# Fitting an antibody to a multi-ubiquitin domain-containing protein

How does an antibody hold a surface where small side chains offer little to wrap around and acidic ones are costly to pull out of water? That is the problem posed by a helix and its neighboring loop on our target, a bacterial multi-ubiquitin domain-containing protein.

The target sequence: MNQVDSQSAAAQQVPPAAKPDKHVVTVTVDGQAKEVARGNHLVSEFKASVGVPADYELDQVVDGEFKPLADDATLHIKGGEVFVSHVRRGGSS

The starting antibody Fv: VH: QVQLKQSGPGLVQPSQSLSITCTVSGFSLNRYGSHWVRQSPGKGLEWLGVIWSIGVPFYNTPFTSRLSINKDNSKSQVFFKMNSLQSNDTAIYYCARDRKREAGVLEYWGQGTLVTVSA VL: DILLTQSPVILSVSPGERVSFSCRASQSVGKYLHWYQQRTNGSPRLLIKYVSTLADGIPSRFSGSGSGTDFTLSINSVESEDIADYYCQQSYSLPLTFGAGTKLELK

This is the structural model for those sequences.
């Protein structure tokens, strides 16, 4: 078995032949640096790219406050943002 | 109506490159991820990668060195290129669109492109 | 990578019978398990998303259940048009992975 948990490693790579957004910037997700495209992301796509499980909540940390991000929301990335993820709490439909 | 139409079948010599164009209609590429999946008798359905709505690709690890996915939103086209093909790359290649706001739920599929790599 | 194991490889049933397809994940995928139908010479077609939600245009004879690692697709009264291969797929994490499929045959 040569499978490794490649999700985190693959999410940190931008292939050389890709023609993405002009800028790749660094953010922090769960204490780990991640290289991501600058610009507007769909949160669900962003989570997949940085290795956050689909059923986890992603929060942005702003001035010590946790701001939850809905999977269908748009997230604007400029570089330097800090995120944490965690299992969702029950109680919402 | 949503359609994904792929360029036609291909015969590829070993070590050569494969290029497939997926032309879409009925939606805008800037709102959906576009995935590539191949199907072969030996390995079944195998996810190759995606180009996300914002134009950033993400590749399955075994393919990172030889796969390139790009798109042109204004032409409604997604471009798949894979280098250094070998006989075990013989498969039907599909483009697929995820569901709106739901990454990885593959709602619409192209008709498939049969790619044969000669021995 | 999350491995999806489908069983059995082939189901042979008579029209009108109930049939069930099994999919087992190597780790929990929560509700992020989807089912596809592929007829001969056709592309995969989304049948069920998120374990149990029917995709648009799918007949109510199809249903899905399960959670975590063990999932089931059921057809409560098989019709001839249901002859196809059936695949499960997880979207819990990348890479997306598929089961090897179960072939449905009619007698």
């Amino acid at each position: 078995m040569n499978q490794v948990d490649s999700q985190s490693a693959a999410a940190q790579q931008v292939p050389p032949a890709a023609k993405p957004d002009k800028h790749v910037v660094t953010v922090t997700v769960d204490g780990q640096a991640k290289e991501v495209a600058r610009g507007n992301h769909l949160v669900s796509e962003f989570k997949a790219s940085v290795g956050v499980p689909a059923d986890y909540e992603l929060d942005q940390v702003v001035d010590g406050e946790f701001k939850p991000l809905a999977d269908d929301a748009t997230l604007h990335i400029k570089g330097g943002e800090v995120f944490v993820s965690h299992v969702r709490r029950g109680g919402s439909s | 109506q949503v359609q994904l139409k792929q360029s036609g079948p291909g015969l590829v010599q070993p070590s050569q490159s494969l290029s497939i164009t997926c032309t879409v209609s009925g939606f805008s590429l800037n709102r959906y991820g576009s995935h590539w999946v191949r199907q072969s008798p030996g390995k079944g359905l195998e996810w190759l990668g995606v180009i996300w709505s914002i134009g950033v690709p993400f590749y399955n690890t075994p393919f990172t060195s030889r796969l390139s996915i790009n798109k042109d939103n204004s032409k409604s086209q997604v471009f798949f290129k894979m280098n250094s093909l070998q006989s075990n790359d013989t498969a039907i290649y599909y483009c697929a669109r995820d569901r709106k706001r739901e990454a990885g739920v593959l709602e619409y599929w192209g008709q498939g492109t049969l790619v044969t790599v000669s021995a | 990578d999350i491995l999806l194991t489908q069983s059995p490889v082939i189901l042979s049933v008579s029209p009108g019978e109930r049939v069930s397809f099994s999919c087992r994940a190597s780790q929990s995928v929560g509700k992020y398990l989807h089912w596809y139908q592929q007829r001969t010479n056709g592309s995969p077609r989304l049948l069920i998303k998120y374990v149990s939600t029917l995709a648009d245009g799918i007949p109510s004879r199809f249903s899905g259940s399960g959670s975590g690692t063990d999932f089931t697709l059921s057809i409560n009264s098989v019709e001839s048009e249901d002859i196809a291969d059936y695949y499960c797929q997880q979207s819990y994490s990348l890479p997306l992975t598929f089961g090897a499929g179960t072939k449905l045959e009619l007698k």

HC and LC mark the binder's heavy and light chains, each numbered sequentially rather than by an antibody scheme. All structures and binding outcomes here are computed, not measured.

At the start, HC Trp52 lies against target Glu45 and Ala48 in the helix, and HC Ser53 hydrogen bonds to that glutamate. LC Tyr32 and Tyr92 meet the target loop at Ala54 and Asp55. Each mutant is built on and compared with the best design so far, called the reference.

Mutant 1. For HC I54T and F58T with LC Y92M, the predicted binding verdict is strongly favorable. In CDR-H2, HC Thr54 keeps isoleucine's contact with target His41 and adds Ala37, while HC Thr58 only grazes target Ser49, where phenylalanine rested. LC Met92 gives up tyrosine's hydrogen bond to target Asp55 but preserves the packing and the backbone bond to Ala54. As the pose shifts, HC Gly33 and Ala103 gain backbone hydrogen bonds to target Glu45 and Ser44, respectively, and HC Trp52 trades its bond to target Ser49 for packing. Better seating on the helix may explain the gain. All three mutations enter the reference.

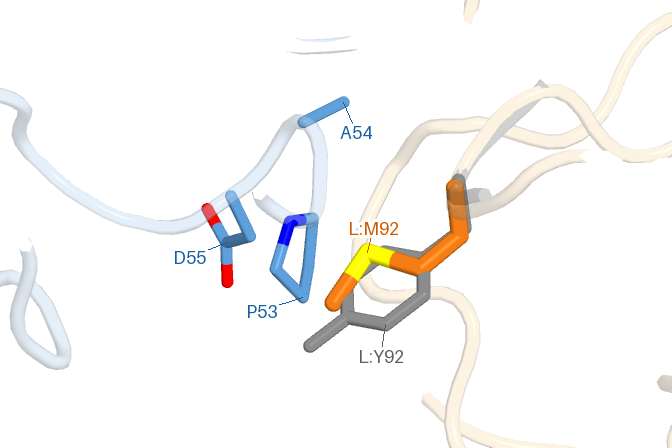
LC Y92M, with the old binder laid onto the new pose, shows the old side chain in gray, the new in orange, and target Pro53, Ala54 and Asp55 in blue. Dashes in these pictures mark polar contacts in a single prediction; the description keeps to bonds found in a majority of the models.

Mutant 2. The variant with HC D98I and A103K plus LC S91G is predicted to bind far less tightly than the reference. Removing HC Asp98 from beside target Glu45 should ease charge repulsion, but lysine may crowd the spot where HC Ala103 meets target Ser44 and Glu45. LC Ser91 had little contact to lose. No reliable pose emerges to test these ideas.

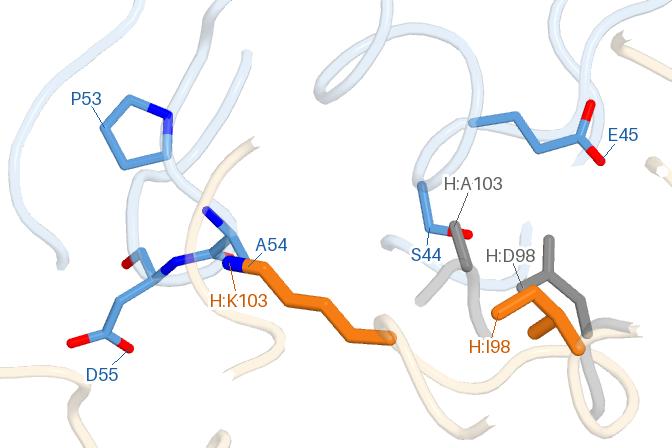
HC A103K and D98I are laid onto the reference pose near target Ser44, Glu45 and Ala54.

Mutant 3. With HC A103R and LC Y32L and M92S, modelled engagement fades sharply. Arginine puts a long side chain against the helix, leucine cannot reproduce the hydrogen bond from LC Tyr32 to the backbone of target Ala54, and serine offers less surface than methionine to target Pro53 and Asp55. Any of these could matter, and the new pose is uncertain.

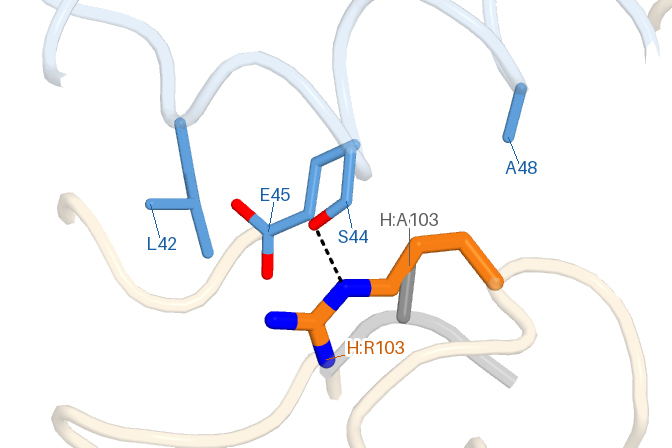
HC A103R appears with target Leu42, Ser44, Glu45 and Ala48.

Mutant 4. The form carrying HC Y32G and V56T with LC S91T is expected to grip much less tightly. The original residues only brush target Glu45, Ala37 and Ala54, respectively, and the mutant has no dependable pose, so contacts do not explain the loss. Glycine in place of tyrosine might loosen CDR-H1.

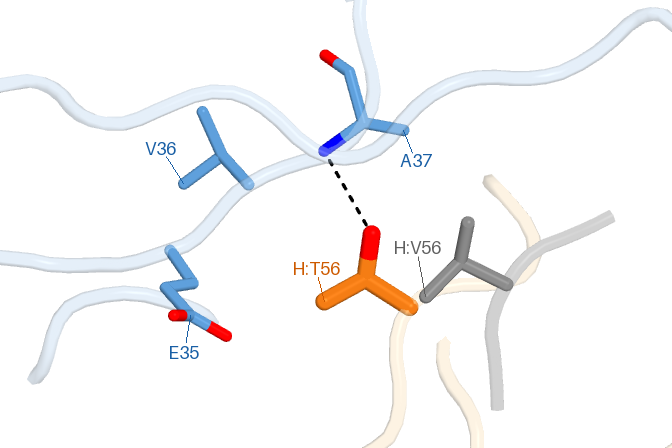
HC V56T is shown beside target Glu35, Val36 and Ala37.

Mutant 5. Together, HC T54D and R101K and LC L96F are predicted to weaken binding greatly. In the reference, HC Arg101 lies against target Leu42 and hydrogen bonds to Thr74 and the Asp72 backbone, an arrangement lysine may not match. Aspartate brings a charge to where HC Thr54 meets target Ala37 and His41, while LC Leu96 has no lasting contact. The mutant cannot be placed reliably, leaving the cause open.

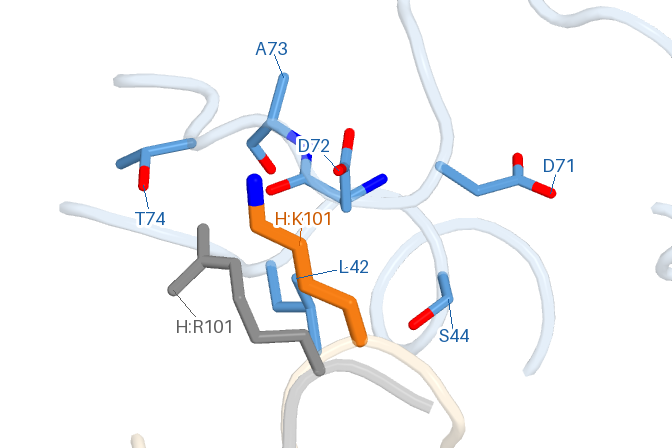
HC R101K is overlaid on the reference pose near target Leu42, Asp72 and Thr74.

Mutant 6. Computed affinity after HC R99N and A103P with LC L94Q turns out higher. In CDR-H3, HC Pro103 rests on target Ser44 and Ala48. Proline has no backbone NH, and alanine's bond to Ser44 disappears, but in the shifted pose HC Lys100 bonds to that serine through its own backbone and contacts target Leu42. LC Gln94 replaces leucine's packing on target Ala48 with a hydrogen bond to its backbone. HC position 99 makes no persistent contact either way. These gains apparently outweigh the lost links from HC Gly33, Thr54 and Arg101 to target Glu45, His41 and Asp72, respectively. All three mutations carry forward.

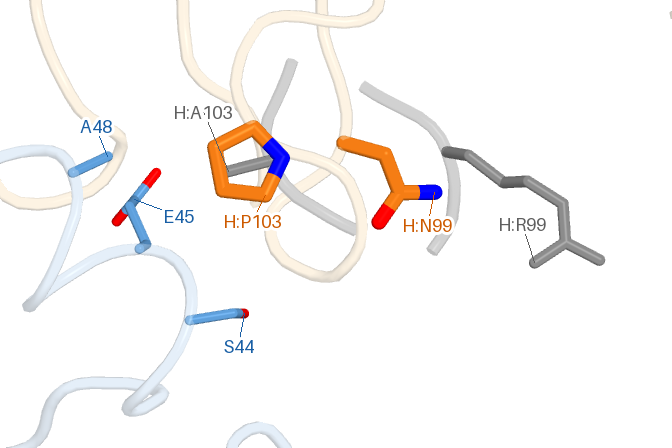
HC A103P and R99N appear with target Ser44, Glu45 and Ala48.

Mutant 7. Looking at HC T54Q, the predicted verdict is neutral. Threonine touches target Ala37, whereas the longer glutamine, in a shifted pose, reaches His41 and hydrogen bonds to the Asn40 backbone. This looks like an even trade, perhaps because ordering a flexible side chain offsets the new bond. The reference keeps threonine.

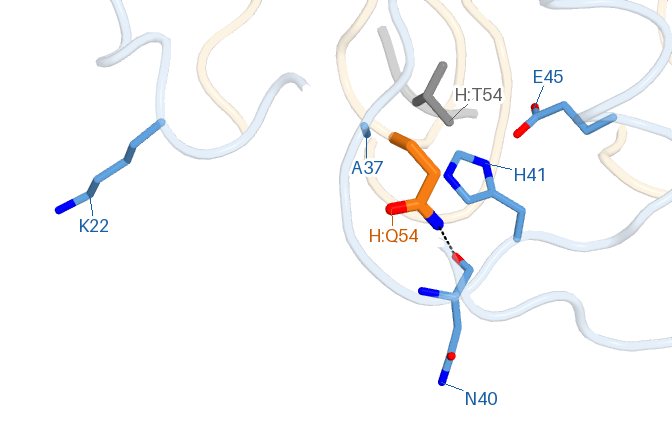
HC T54Q is shown among target Ala37, Asn40 and His41.

Mutant 8. The variant with HC G55Y and P103M plus LC Y32N is modelled as binding far less tightly than the reference. HC Tyr55 finds target Lys19 and Pro20, where glycine had no regular partner. However, HC Met103 contacts target Glu45 instead of Ser44 and Ala48, and LC Asn32 exchanges aromatic packing on target Ala54 and Asp55 for a hydrogen bond to Asp55. The pose moves and LC Gln94 loses its bond to target Ala48. New contacts at the edge seem not to repay disruption at the center.

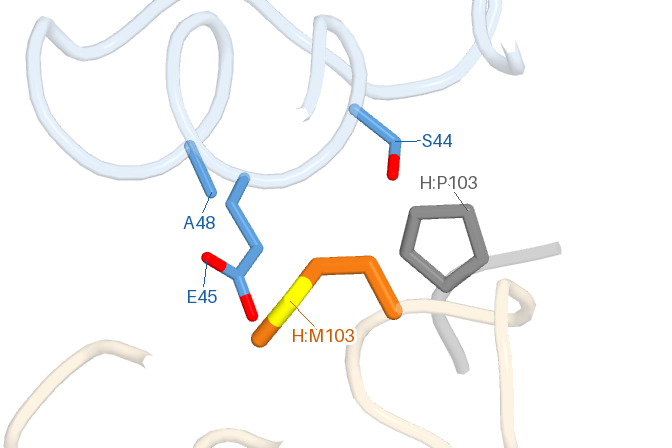
HC P103M appears beside target Ser44, Glu45 and Ala48.

Mutant 9. With HC T54I and LC M92W and S93T, predicted engagement falls steeply, and no clear pose forms. Isoleucine restores the starting residue near target Ala37, and LC Ser93 only skims target Pro53. Tryptophan might disturb the backbone bond between LC position 92 and target Ala54. Tyrosine supported that bond, though, so an aromatic ring alone is no explanation.

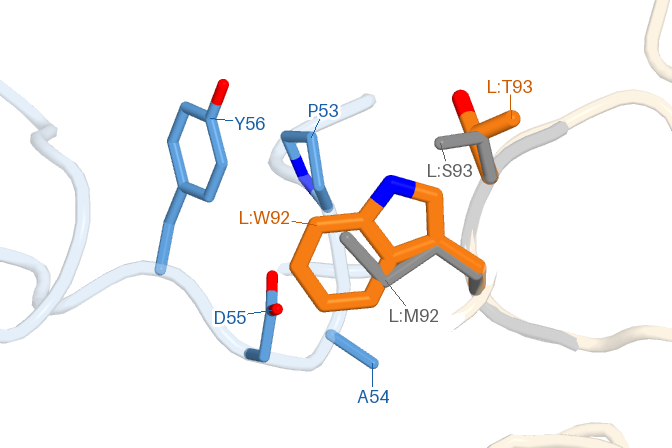
LC M92W and S93T are laid onto the reference pose by target Pro53, Ala54, Asp55 and Tyr56.

Mutant 10. The LC S91F form is predicted to grip the target more tightly. Serine at this CDR-L3 position scarcely reaches target Ala54, while phenylalanine settles against Ala48 as the pose adjusts. The ring probably fills spare room over the alanine's methyl group, burying nonpolar surface. This mutation earns the credit alone and joins the reference.

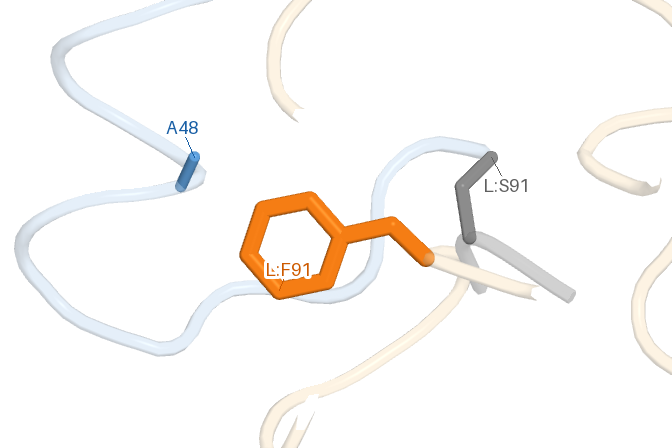
LC S91F is shown with target Ala48.

Mutant 11. HC R101K with LC Y32F and S93D is predicted to weaken binding substantially. HC Lys101 still contacts target Leu42, and LC Phe32 keeps the ring's packing but lacks the hydroxyl that bonded to the backbone of target Ala54. LC Asp93 makes fuller contact with target Pro53, though it brings negative charge toward an acidic loop. In the shifted pose, LC Met92 reaches target Tyr56 and HC Asp98 sits farther from target Glu45, but HC Lys100 loses its hold on target Ser44 and Glu45. The missing hydrogen bonds are plausible causes.

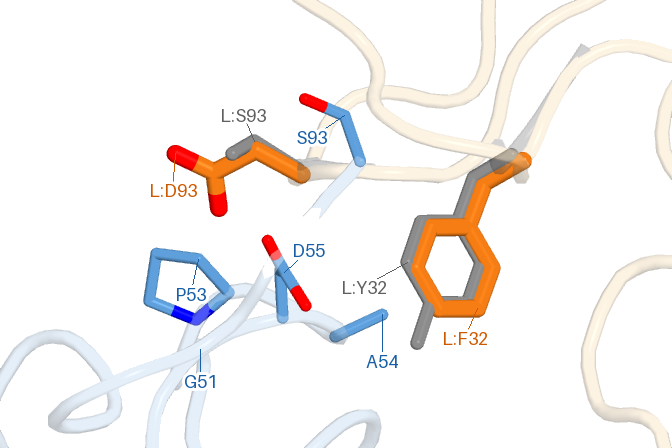
LC Y32F and S93D appear with target Pro53, Ala54 and Asp55.

Mutant 12. Computed affinity following HC T54M and P103Y with LC Y32H turns out much lower. Tyrosine may be too large for proline's place against target Ser44 and Ala48, and histidine may fall short of the bond to target Ala54. Methionine also changes the side chain facing target Ala37. Without a trustworthy pose, these remain guesses.

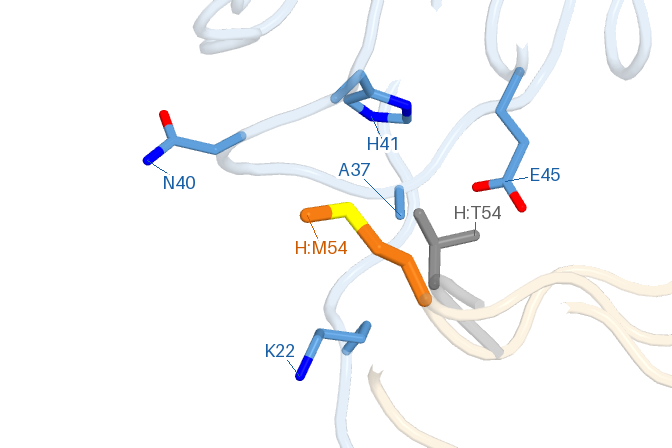
HC T54M is overlaid on the reference pose near target Ala37, Asn40 and His41.

Mutant 13. For HC W52V, T54R and K100N, the predicted verdict is strongly unfavorable, with no settled pose. Valine is unlikely to cover target Glu45, Ala48 and Ser49 as tryptophan's broad ring does. Asparagine lacks lysine's reach and positive charge beside target Leu42 and Glu45, and arginine adds bulk near Ala37. Lost packing is a reasonable suspect.

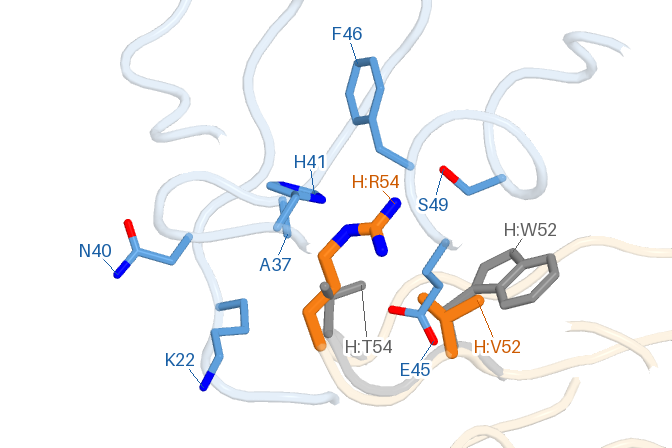
HC T54R and W52V are laid onto the reference pose near target Ala37, His41, Glu45 and Ser49.

Mutant 14. The LC F91W variant is expected to bind less tightly than the reference. The pose shifts, and tryptophan only grazes target Ala48 and Ala54, whereas phenylalanine sits against Ala48. The space seems to have a preferred size, with serine too small and tryptophan too large or awkwardly shaped. Phenylalanine stays.

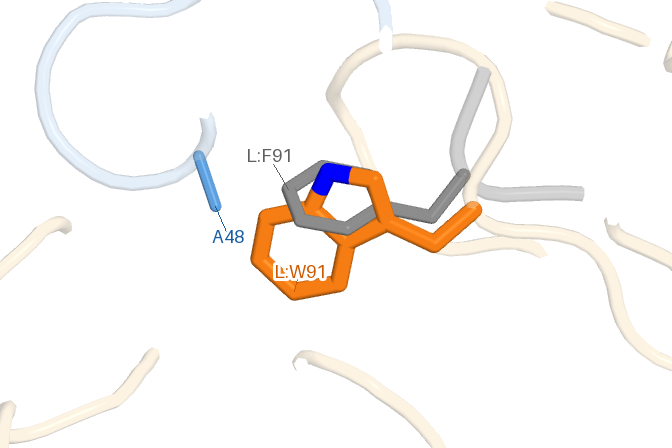
LC F91W is shown with target Ala48.

Mutant 15. With HC S53N and K100V plus LC Y32I, modelled engagement drops markedly. HC Ser53 bonds to target Glu45 through both backbone and hydroxyl, a geometry asparagine may upset. Valine shortens the side chain lying along target Leu42 and Glu45, and isoleucine removes the ring and hydroxyl facing Ala54. The resulting pose is too uncertain to show which contacts survive.

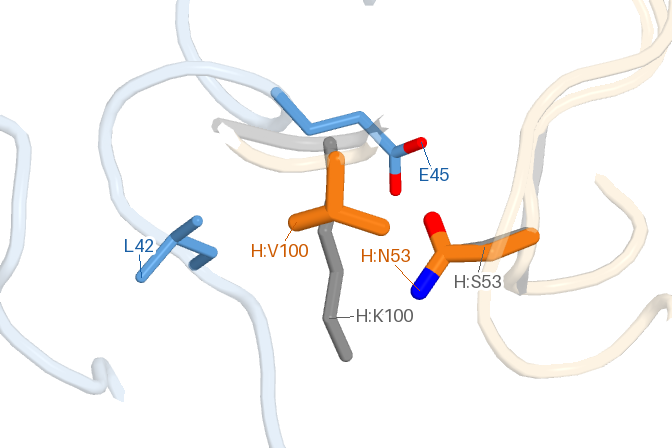
HC K100V and S53N are overlaid on the reference pose beside target Leu42 and Glu45.

Mutant 16. The form with HC S53L and LC Y32R and S93N is predicted to grip far less tightly, and yields no convincing pose. Leucine's side chain cannot hydrogen bond to target Glu45. Arginine might in principle pair with target Asp55, but it sacrifices tyrosine's fit against that loop. LC Ser93 has only marginal contact with target Pro53, making the other two changes likelier causes.

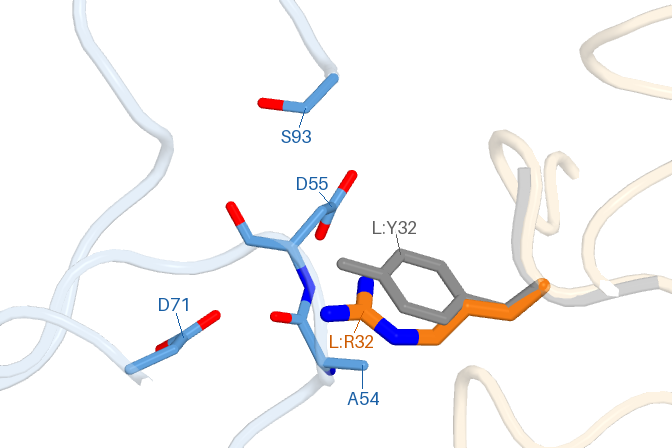
LC Y32R is laid onto the reference pose near target Ala54, Asp55 and Asp71.

Mutant 17. HC I51W is predicted to leave binding about unchanged. Neither residue at this CDR-H2 position keeps contact with the target, which may be why the extra bulk is tolerated. The pose shifts and HC Thr54 leaves target Ala37 at little apparent cost. The mutation is not kept.

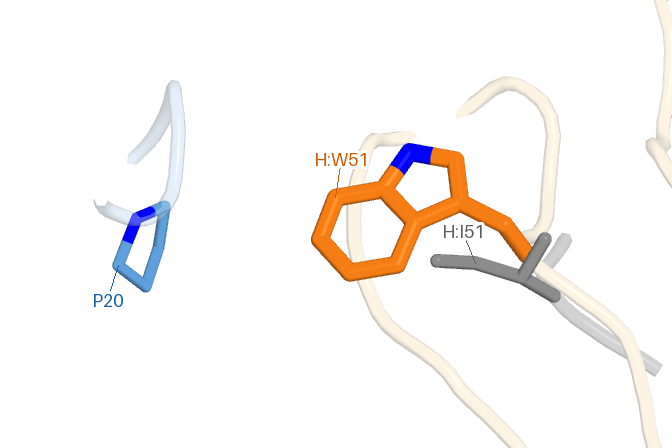
HC I51W appears with target Pro20.

The best design overall is mutant 10, which has a confidently modelled interface and is predicted to bind far better than the start. It carries HC I54T, F58T, R99N and A103P, together with LC S91F, Y92M and L94Q.

Its sequence: VH: QVQLKQSGPGLVQPSQSLSITCTVSGFSLNRYGSHWVRQSPGKGLEWLGVIWSTGVPTYNTPFTSRLSINKDNSKSQVFFKMNSLQSNDTAIYYCARDNKREPGVLEYWGQGTLVTVSA VL: DILLTQSPVILSVSPGERVSFSCRASQSVGKYLHWYQQRTNGSPRLLIKYVSTLADGIPSRFSGSGSGTDFTLSINSVESEDIADYYCQQFMSQPLTFGAGTKLELK

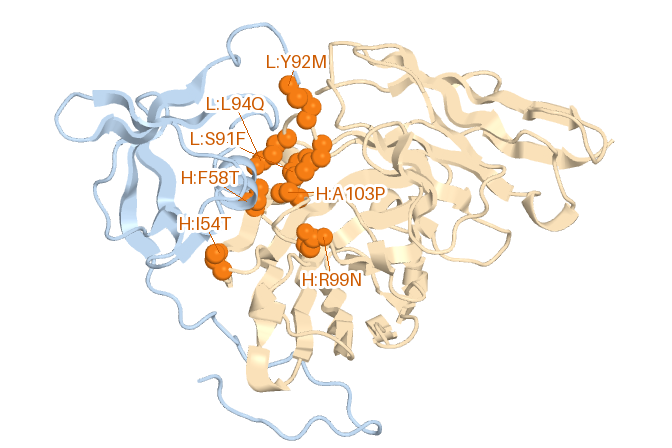
The final complex shows the target in pale blue and the binder in pale orange, with side chains that differ from the start as orange spheres.

So what does this target want? At the helix, the predictions favor close packing around target Ala48, supplied by the broad ring of HC Trp52, the compact HC Pro103 and the medium-sized aromatic LC Phe91. The last has the clearest support, since single mutations place it above both serine and tryptophan.

Around that patch, the favored design provides well-placed polar partners. The small HC Ser53 bonds to target Glu45, the long HC Lys100 lies along target Leu42 and Glu45 while its backbone bonds to Ser44, and LC Gln94 reaches the backbone of target Ala48. At the loop, LC Tyr32 and the backbone of LC Met92 bond to target Ala54. There is more freedom at the edge, where HC position 54 accepts threonine or glutamine and HC position 51 accepts isoleucine or tryptophan.

The predictions argue against long or bulky residues at HC position 103 and against replacing LC Tyr32 or HC Trp52, Ser53, Lys100 or Arg101, although those warnings all come from combined mutations. No mutant that adds positive charge improves predicted binding, despite the acidic site. The predictions instead favor side chains sized to cover the target's small residues while leaving its backbone and polar groups with hydrogen-bond partners.